# Editing a nanobody against a Gfo/Idh/MocA family oxidoreductase

The target was a Gfo/Idh/MocA family oxidoreductase from Enterobacteriaceae.

Target sequence, possibly a single domain: MTLNIGVIGTGAIGREHIRRITNNLSGAKIVAVTDVNAEAAKAAVDNYNLDAQVFPDDKTLIESGGVDAILVTSWGPAHQQSVMAGIKAGKYVFCEKPLATTAQGCME

Starting nanobody (VHH), numbered sequentially along the chain: QVQLQESGGGLVQAGGSLRLSCAASGSVSSSYTMTWYRQAPGKQREWVATMLKRGRLLYASSVEGRFTLSRDNAKNTVYLQMNSLKPEDTAVYYCNLLQGLREYWGQGTQVTVSS

Co-folded model of the target and the binder:
Amino acid sequence: MTLNIGVIGTGAIGREHIRRITNNLSGAKIVAVTDVNAEAAKAAVDNYNLDAQVFPDDKTLIESGGVDAILVTSWGPAHQQSVMAGIKAGKYVFCEKPLATTAQGCME
Amino acid sequence: QVQLQESGGGLVQAGGSLRLSCAASGSVSSSYTMTWYRQAPGKQREWVATMLKRGRLLYASSVEGRFTLSRDNAKNTVYLQMNSLKPEDTAVYYCNLLQGLREYWGQGTQVTVSS
Repeated sequence: MTLNIGVIGTGAIGREHIRRITNNLSGAKIVAVTDVNAEAAKAAVDNYNLDAQVFPDDKTLIESGGVDAILVTSWGPAHQQSVMAGIKAGKYVFCEKPLATTAQGCME
Repeated sequence: QVQLQESGGGLVQAGGSLRLSCAASGSVSSSYTMTWYRQAPGKQREWVATMLKRGRLLYASSVEGRFTLSRDNAKNTVYLQMNSLKPEDTAVYYCNLLQGLREYWGQGTQVTVSS
């Protein structure tokens, strides 16, 4: 079974995880990417030659039937909202350490 | 340099079927992602389904099981077969092609599902 991953956030942290997943993990692939800056998301797909959909927002990505897990690398309040949305949608949620604004999103 | 033309829209009764086509012409490579969006009056544009570069298919949960993507590579055309249509599927359907960093949009085709 291949785990289909959606990446939320394509900043430096997001790109490092994309690189690691693409190069180092069997059984997982990135099928979806989103960023508040749509050009950054398209650049990540192109730069890493991802076979992935660029989604307009995190909610659409999270609710996609083709995404099994989300990797949340955004920061601030958007980070917590994405984590909670993933949990509500029944997805696996991987996230970076919580930012100082809240610890609750990643503790659940 | 890439032109997209949607077709196949129309008026259909609930429970019926339509097949939309998105034909790409111009500088189309063999490596693109083709996506269908839809926009109903007064609502934000909504993602519907995607055919990824290597053929993986992704569907919005609201259409999964009812809509099916397919492709005719000889014609550079992606199809959206829409079965078991509901009034809430009423919208203008747009196709989108992402090739490299370039994004292209069609002008849309109207789908109206009456009850």

Nothing was measured; all structures and effects on binding were a model's predictions.

## Mutant 1

With L52R+R54Y+L58D+G100L, the binder's predicted hold on the target loosened greatly relative to the starting design, which remained the reference. In the binder's CDR2, L52 had rested on target D51, A52 and Q53, R54 had hydrogen-bonded through its backbone to target D51, and L58 had covered target G66. G100, in CDR3, had only grazed target D46. The mutant could not be placed reliably, so its contacts were unknown. Charging two packing positions was a plausible cause.

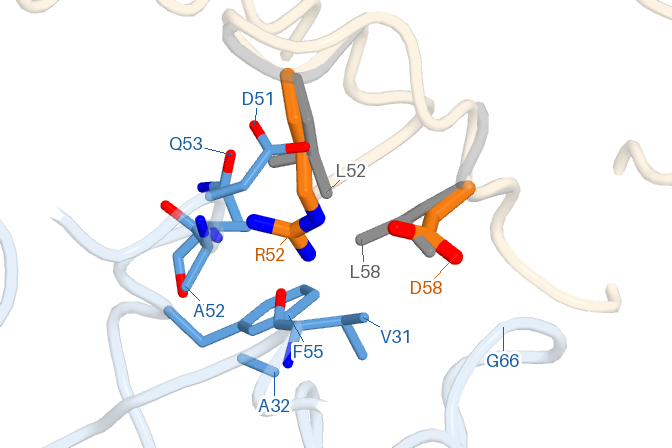
L52R and L58D overlaid on the reference pose near target V31, D51, Q53 and G66, with old side chains gray, new ones orange and target residues blue. Throughout, dashed lines are the polar contacts of just the one model drawn; only those that persist from model to model count as bonds in the text.

## Mutant 2

The L52N+Y59W mutant showed far poorer predicted binding and was dropped. No dependable complex emerged. Binder Y59, in CDR2, had met target G65 through a backbone-to-backbone hydrogen bond, which tryptophan could in principle keep. Suspicion therefore fell more on the polar asparagine replacing L52 against target D51, A52 and Q53, although tryptophan's bulk could also have interfered.

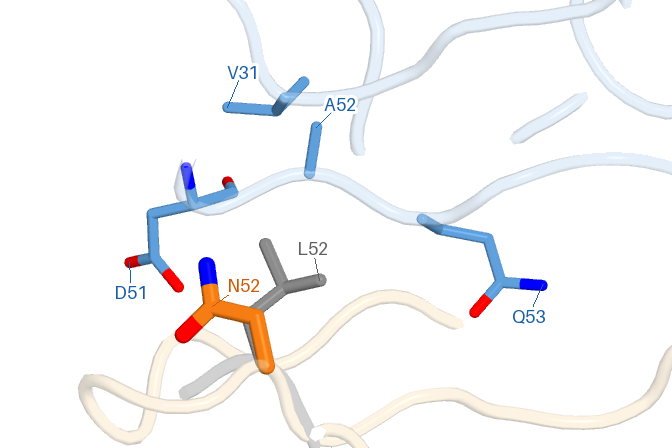
L52N overlaid on the reference pose beside target V31, D51, A52 and Q53.

## Mutant 3

Once T50A+L52K was made, the binder was expected to grip far more loosely than the reference, which was kept. In CDR2, T50 had both touched and hydrogen-bonded to target Q53. Alanine lacks threonine's hydroxyl, and lysine brought a charge to the nearby leucine site. Either might explain why the mutant found no convincing position on the target.

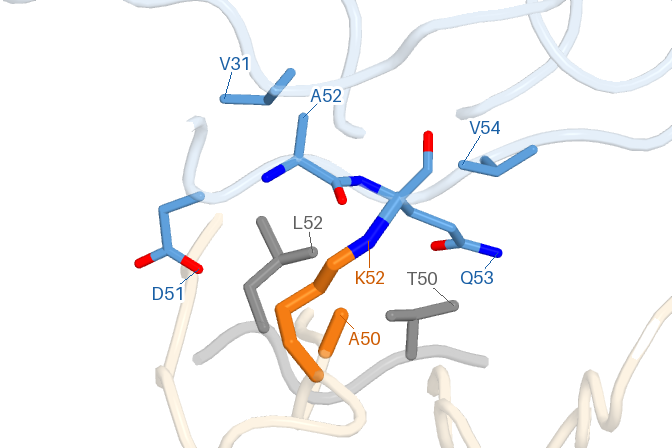
T50A and L52K with target V31, D51, A52, Q53 and V54.

## Mutant 4

With L52Y+L98D, the modelled hold weakened sharply, and the edits were discarded. Binder L98, in CDR3, had lain against target K42. Aspartate might have paired with that lysine, but the complex was too uncertain to tell. Tyrosine may also have been too large for the space that binder L52 had filled.

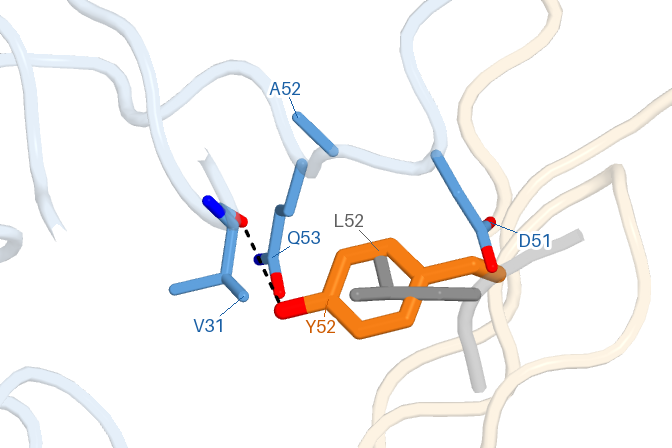
L52Y with target V31, D51, A52 and Q53.

## Mutant 5

The L52Y+L101V mutant showed poorer computed binding, so the reference stood. Binder L101, in CDR3, had leaned on target K42, A43 and D46, and the shorter valine may have reached them less well. The loss was milder than in mutant 4, perhaps because this CDR3 edit stayed nonpolar, but there was no trustworthy structure to check.

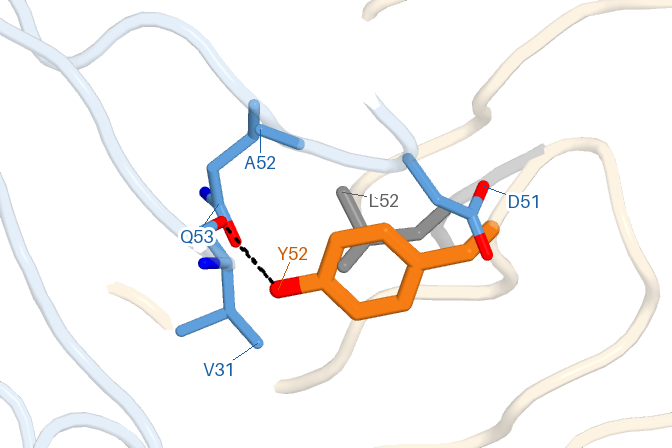
L52Y beside target V31 and the D51 to Q53 stretch.

## Mutant 6

Once L52Y+E103Y was made, the predicted grip was much looser than that of the reference, and neither edit was kept. The CDR3 edit removed the charge behind a salt bridge from binder E103 to target K42. The mutant's placement was unresolved. L52Y had now lost with three different partners, making it the likeliest shared cause.

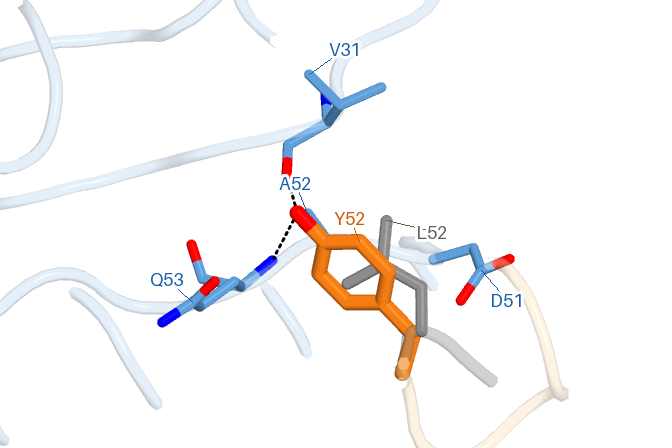
Target V31, D51, A52 and Q53 around the binder's L52Y edit.

## Mutant 7

With L52F+L101F, the computed hold slackened greatly, and the reference was retained. Both binder leucines had made packing contacts, L52 around target A52 and L101 around target A43, and no clear binding mode survived their replacement. Phenylalanine lacks tyrosine's hydroxyl, so ring shape or bulk at 52 seemed a likelier problem than polarity alone, though L101F confounded the comparison.

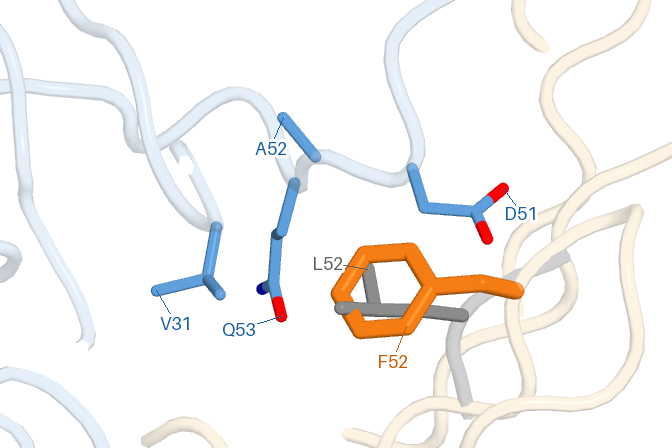
L52F with target V31, D51, A52 and Q53.

## Mutant 8

The L58F+G100L mutant showed essentially unchanged predicted binding and was not carried forward. Where binder L58 had covered target G66, F58 also reached target V31, Q53, F55 and S64. Binder L100 found no lasting partner. Elsewhere, framework W47 shifted from target T60 and S64 to Q53 and P56, and T35 in CDR1 lost its hydrogen bond to target Q53. The ring's wider footprint may have been offset by these rearrangements.

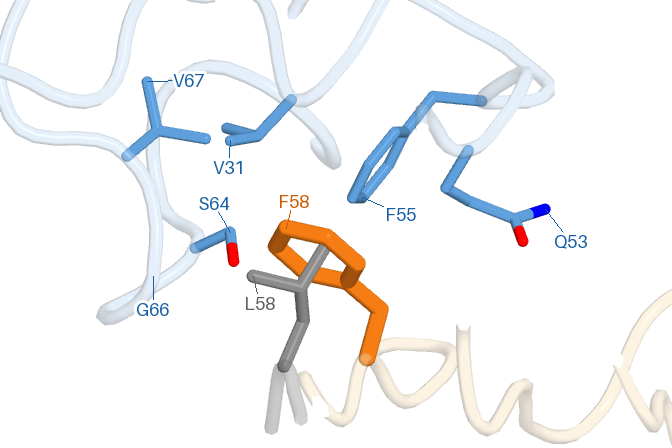
L58F with target V31, Q53, F55, S64, G66 and V67.

## Mutant 9

Once Y59F+E103Y was made, the binder was predicted to grip more tightly, and this mutant became the reference. Binder F59 kept the backbone bond to target G65, which needed no tyrosine hydroxyl. Y103 gave up the salt bridge to target K42 and made no stable contact in return.

Binder L52 and L58 gained packing against target V31, as did binder E64 against target G65. Hydrogen bonds were lost from binder T35 to target Q53, and from binder K53 to target N49 and L50. Closer seating of CDR2 may have outweighed these losses, but neither edit could be credited alone. That E103Y was tolerated here pointed further to L52Y as the trouble in mutant 6.

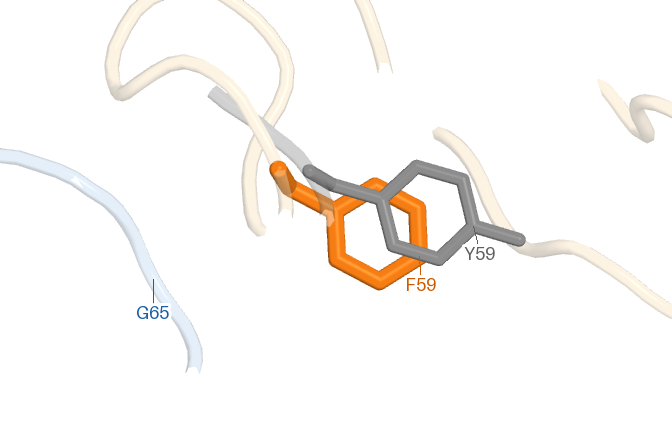
Y59F beside target G65.

## Mutant 10

With L52K+R54A+L58V+F59W, the modelled hold became far weaker than that of the new reference, and the edits were dropped. Binder L52 and L58 had shared target V31, with L58 also lying against target Q53, F55 and G66. A charge at 52 and a shorter side chain at 58 plausibly broke up this patch. Without a reliable complex, the effects at 54 and 59 could not be separated out.

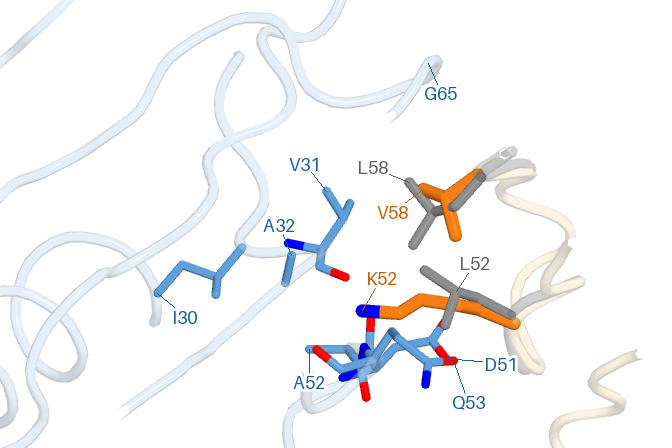
L52K and L58V overlaid on the reference pose near target V31, D51, A52, Q53 and G65.

## Mutant 11

The T35Y+R54N+R56N+L58R mutant showed much poorer predicted binding and was set aside. It had no credible docked position even though binder L52 was intact. In the reference, R56 in CDR2 had hydrogen-bonded to target T2 and N4, while binder T35 had only brushed target Q53. Arginine at 58 may have been ill suited to target V31 and F55, but lost reach at 56 or crowding at 35 was also possible.

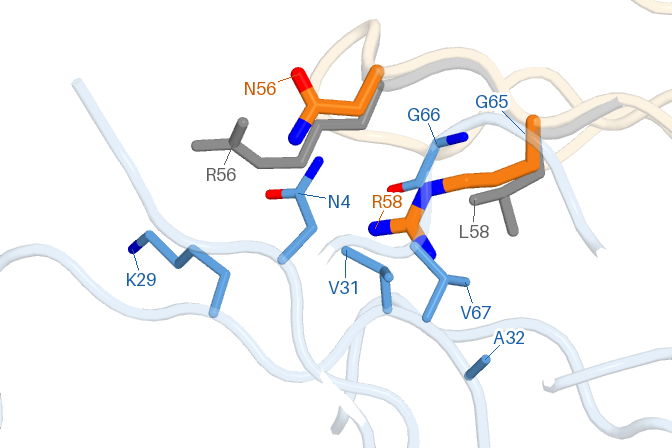
R56N and L58R overlaid on the reference pose near target N4, K29, V31 and G66.

## Mutant 12

Once L52M+K53N+R54Y+F59L was made, the expected grip was far looser, leaving the reference in place. Binder K53 and R54 had bonded to target D51 through their backbones, as F59 had to target G65. Such bonds can survive a side-chain swap, and methionine is nonpolar like leucine, so the old contacts did not readily explain the loss. The new ones could not be determined.

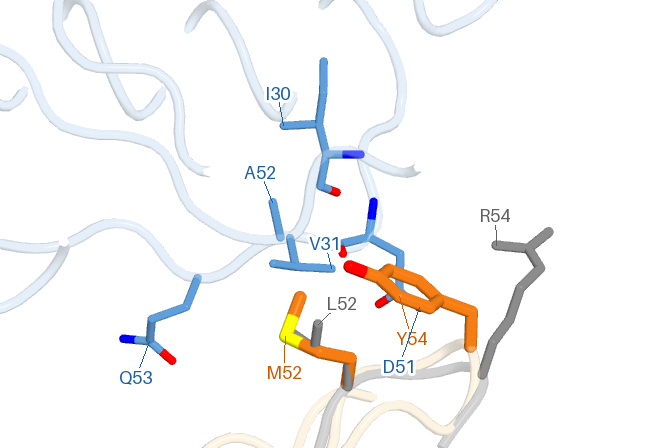
L52M and R54Y overlaid on the reference pose near target V31, D51, A52 and Q53.

## Mutant 13

With R56H+L57Y, the predicted hold tightened greatly, and both edits entered the reference. Binder R56 had reached toward target T2 and N4. H56 instead nestled against target N4, K29, V31 and G66 and hydrogen-bonded to the G66 backbone. Binder R54 also gained packing against target D51.

A compact, mostly neutral ring probably suited this site better than arginine, whose positive charge had sat near target K29 in the starting design. Binder Y57, like the leucine before it, only skimmed target G65 and G66. The contacts thus pointed to H56, although it was not tested alone.

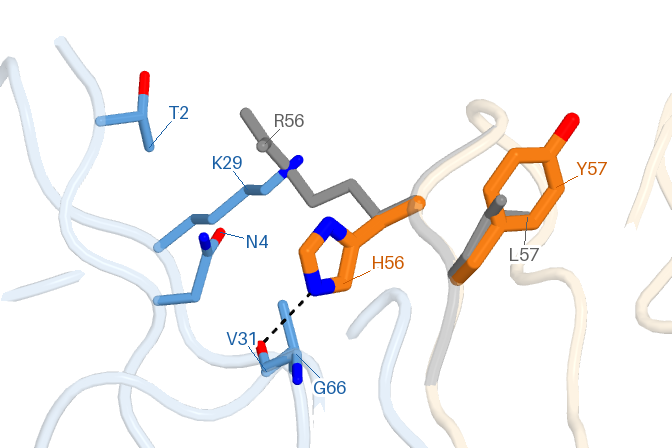
R56H and L57Y with target T2, N4, K29, V31 and G66.

## Mutant 14

The L52I+R54Y mutant showed far poorer computed binding and was not kept. Its position on the target was uncertain. Isoleucine matches leucine in size but branches nearer the backbone, which may have spoiled the fit against target V31, D51 and A52. R54Y also removed a positive charge near target D51, where the arginine had packed, so either edit could have been responsible.

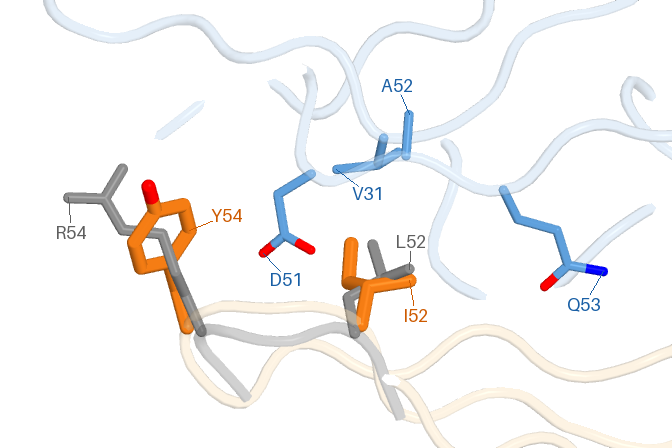
L52I and R54Y overlaid on the reference pose beside target V31, D51, A52 and Q53.

## Mutant 15

Once L52H+L58G was made, the binder was predicted to grip much more loosely, and the reference stayed. Glycine removed the side chain that had covered target Q53, F55 and G66, while histidine put a polar ring where binder L52 had met target V31. Lost nonpolar packing was a reasonable inference, though no well-defined complex was obtained.

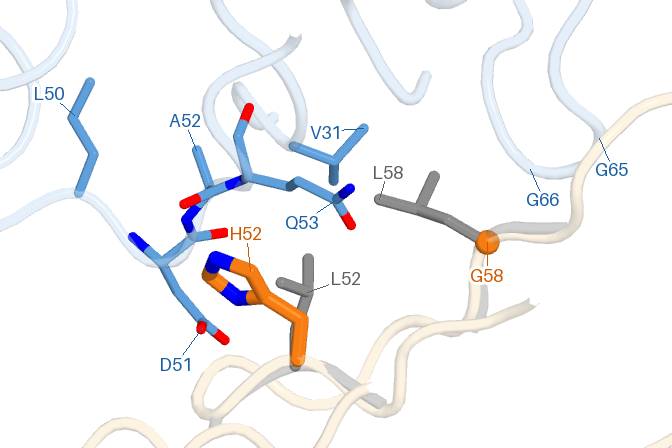
L52H and L58G overlaid on the reference pose near target V31, D51, A52, Q53 and G66.

## Mutant 16

With K53R+Y57L+F59I+L98K, the modelled hold tightened, and the mutant became the reference. Binder R53 kept its contacts with target D51 and added hydrogen bonds to the backbone of target N49 and L50, a role that suits arginine's broad donor group. I59 kept the backbone bond to target G65 and now packed there too. Binder position 57, leucine again, stayed at the margin.

In CDR3, L98 had lacked a steady partner, whereas K98 formed a salt bridge with target D46, and binder L101 settled against the same residue. Packing was lost between binder W47 and target Q53, binder R54 and target D51, and binder E64 and target G65. The gain could not be assigned to any one edit.

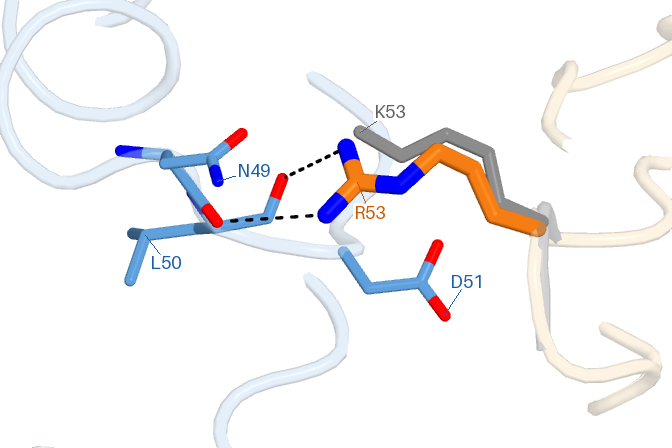
K53R with target N49, L50 and D51.

## Mutant 17

The L52V+R53L mutant showed far poorer predicted binding and was discarded. It could not be positioned with any certainty. Leucine at binder position 53 could not supply arginine's side-chain hydrogen bonds to target N49 and L50, and valine at 52 may have fallen short of target V31, D51 and A52.

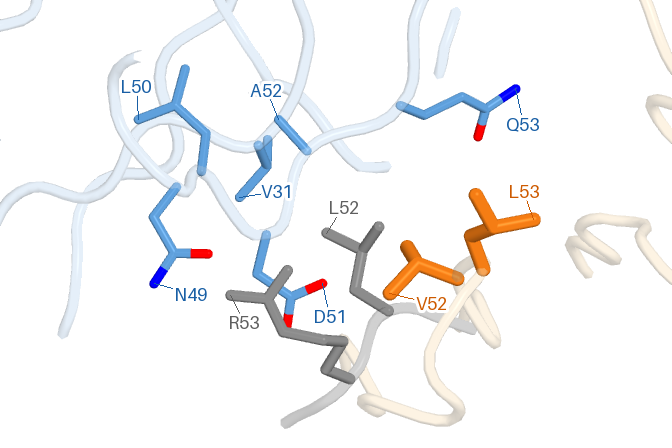
L52V and R53L with target V31, N49, L50, D51 and A52.

## Final design

Mutant 16 was the best overall, with a confidently modelled interface and far better predicted binding than the start. Its net edits were K53R+R56H+Y59I+L98K+E103Y.

Final sequence: QVQLQESGGGLVQAGGSLRLSCAASGSVSSSYTMTWYRQAPGKQREWVATMLRRGHLLIASSVEGRFTLSRDNAKNTVYLQMNSLKPEDTAVYYCNLKQGLRYYWGQGTQVTVSS

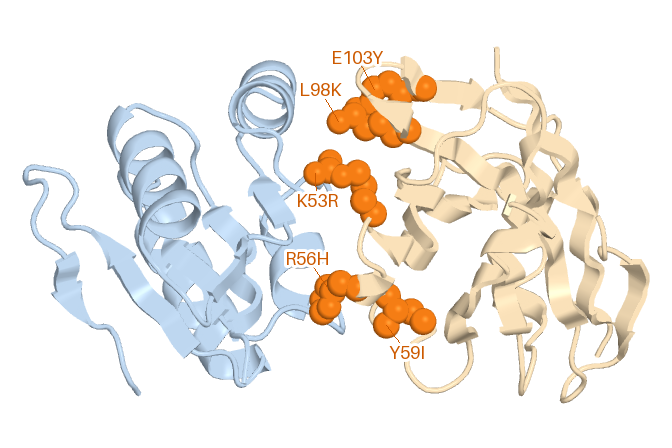
The final complex, with the target pale blue, the binder pale orange and side chains that differ from the start as orange spheres.

## What the target wanted from a binder

The predictions favored an interface carried by CDR2, with leucines at binder positions 52 and 58 meeting at target V31. Phenylalanine was also tolerated at 58. Around them, the best design had threonine at 50 hydrogen-bonding to target Q53, arginine at 53 reaching the backbone of target N49 and L50, and a compact histidine at 56 between target K29 and G66.

Backbone bonds tied binder 53 and 54 to target D51, and binder 59 to target G65, the latter with tyrosine, phenylalanine or isoleucine alike. Framework W47 covered target F55, T60 and S64. In CDR3, the favored design paired a lysine at 98 with target D46, while the salt bridge from binder E103 appeared dispensable.

The predictions argued most consistently against replacing binder L52, since charged, polar, aromatic and even other aliphatic residues appeared there only in losing mutants. They also disfavored small or charged residues at 58, tryptophan at 59 and the loss of R54. All of these edits came with others, so each caution remained an inference.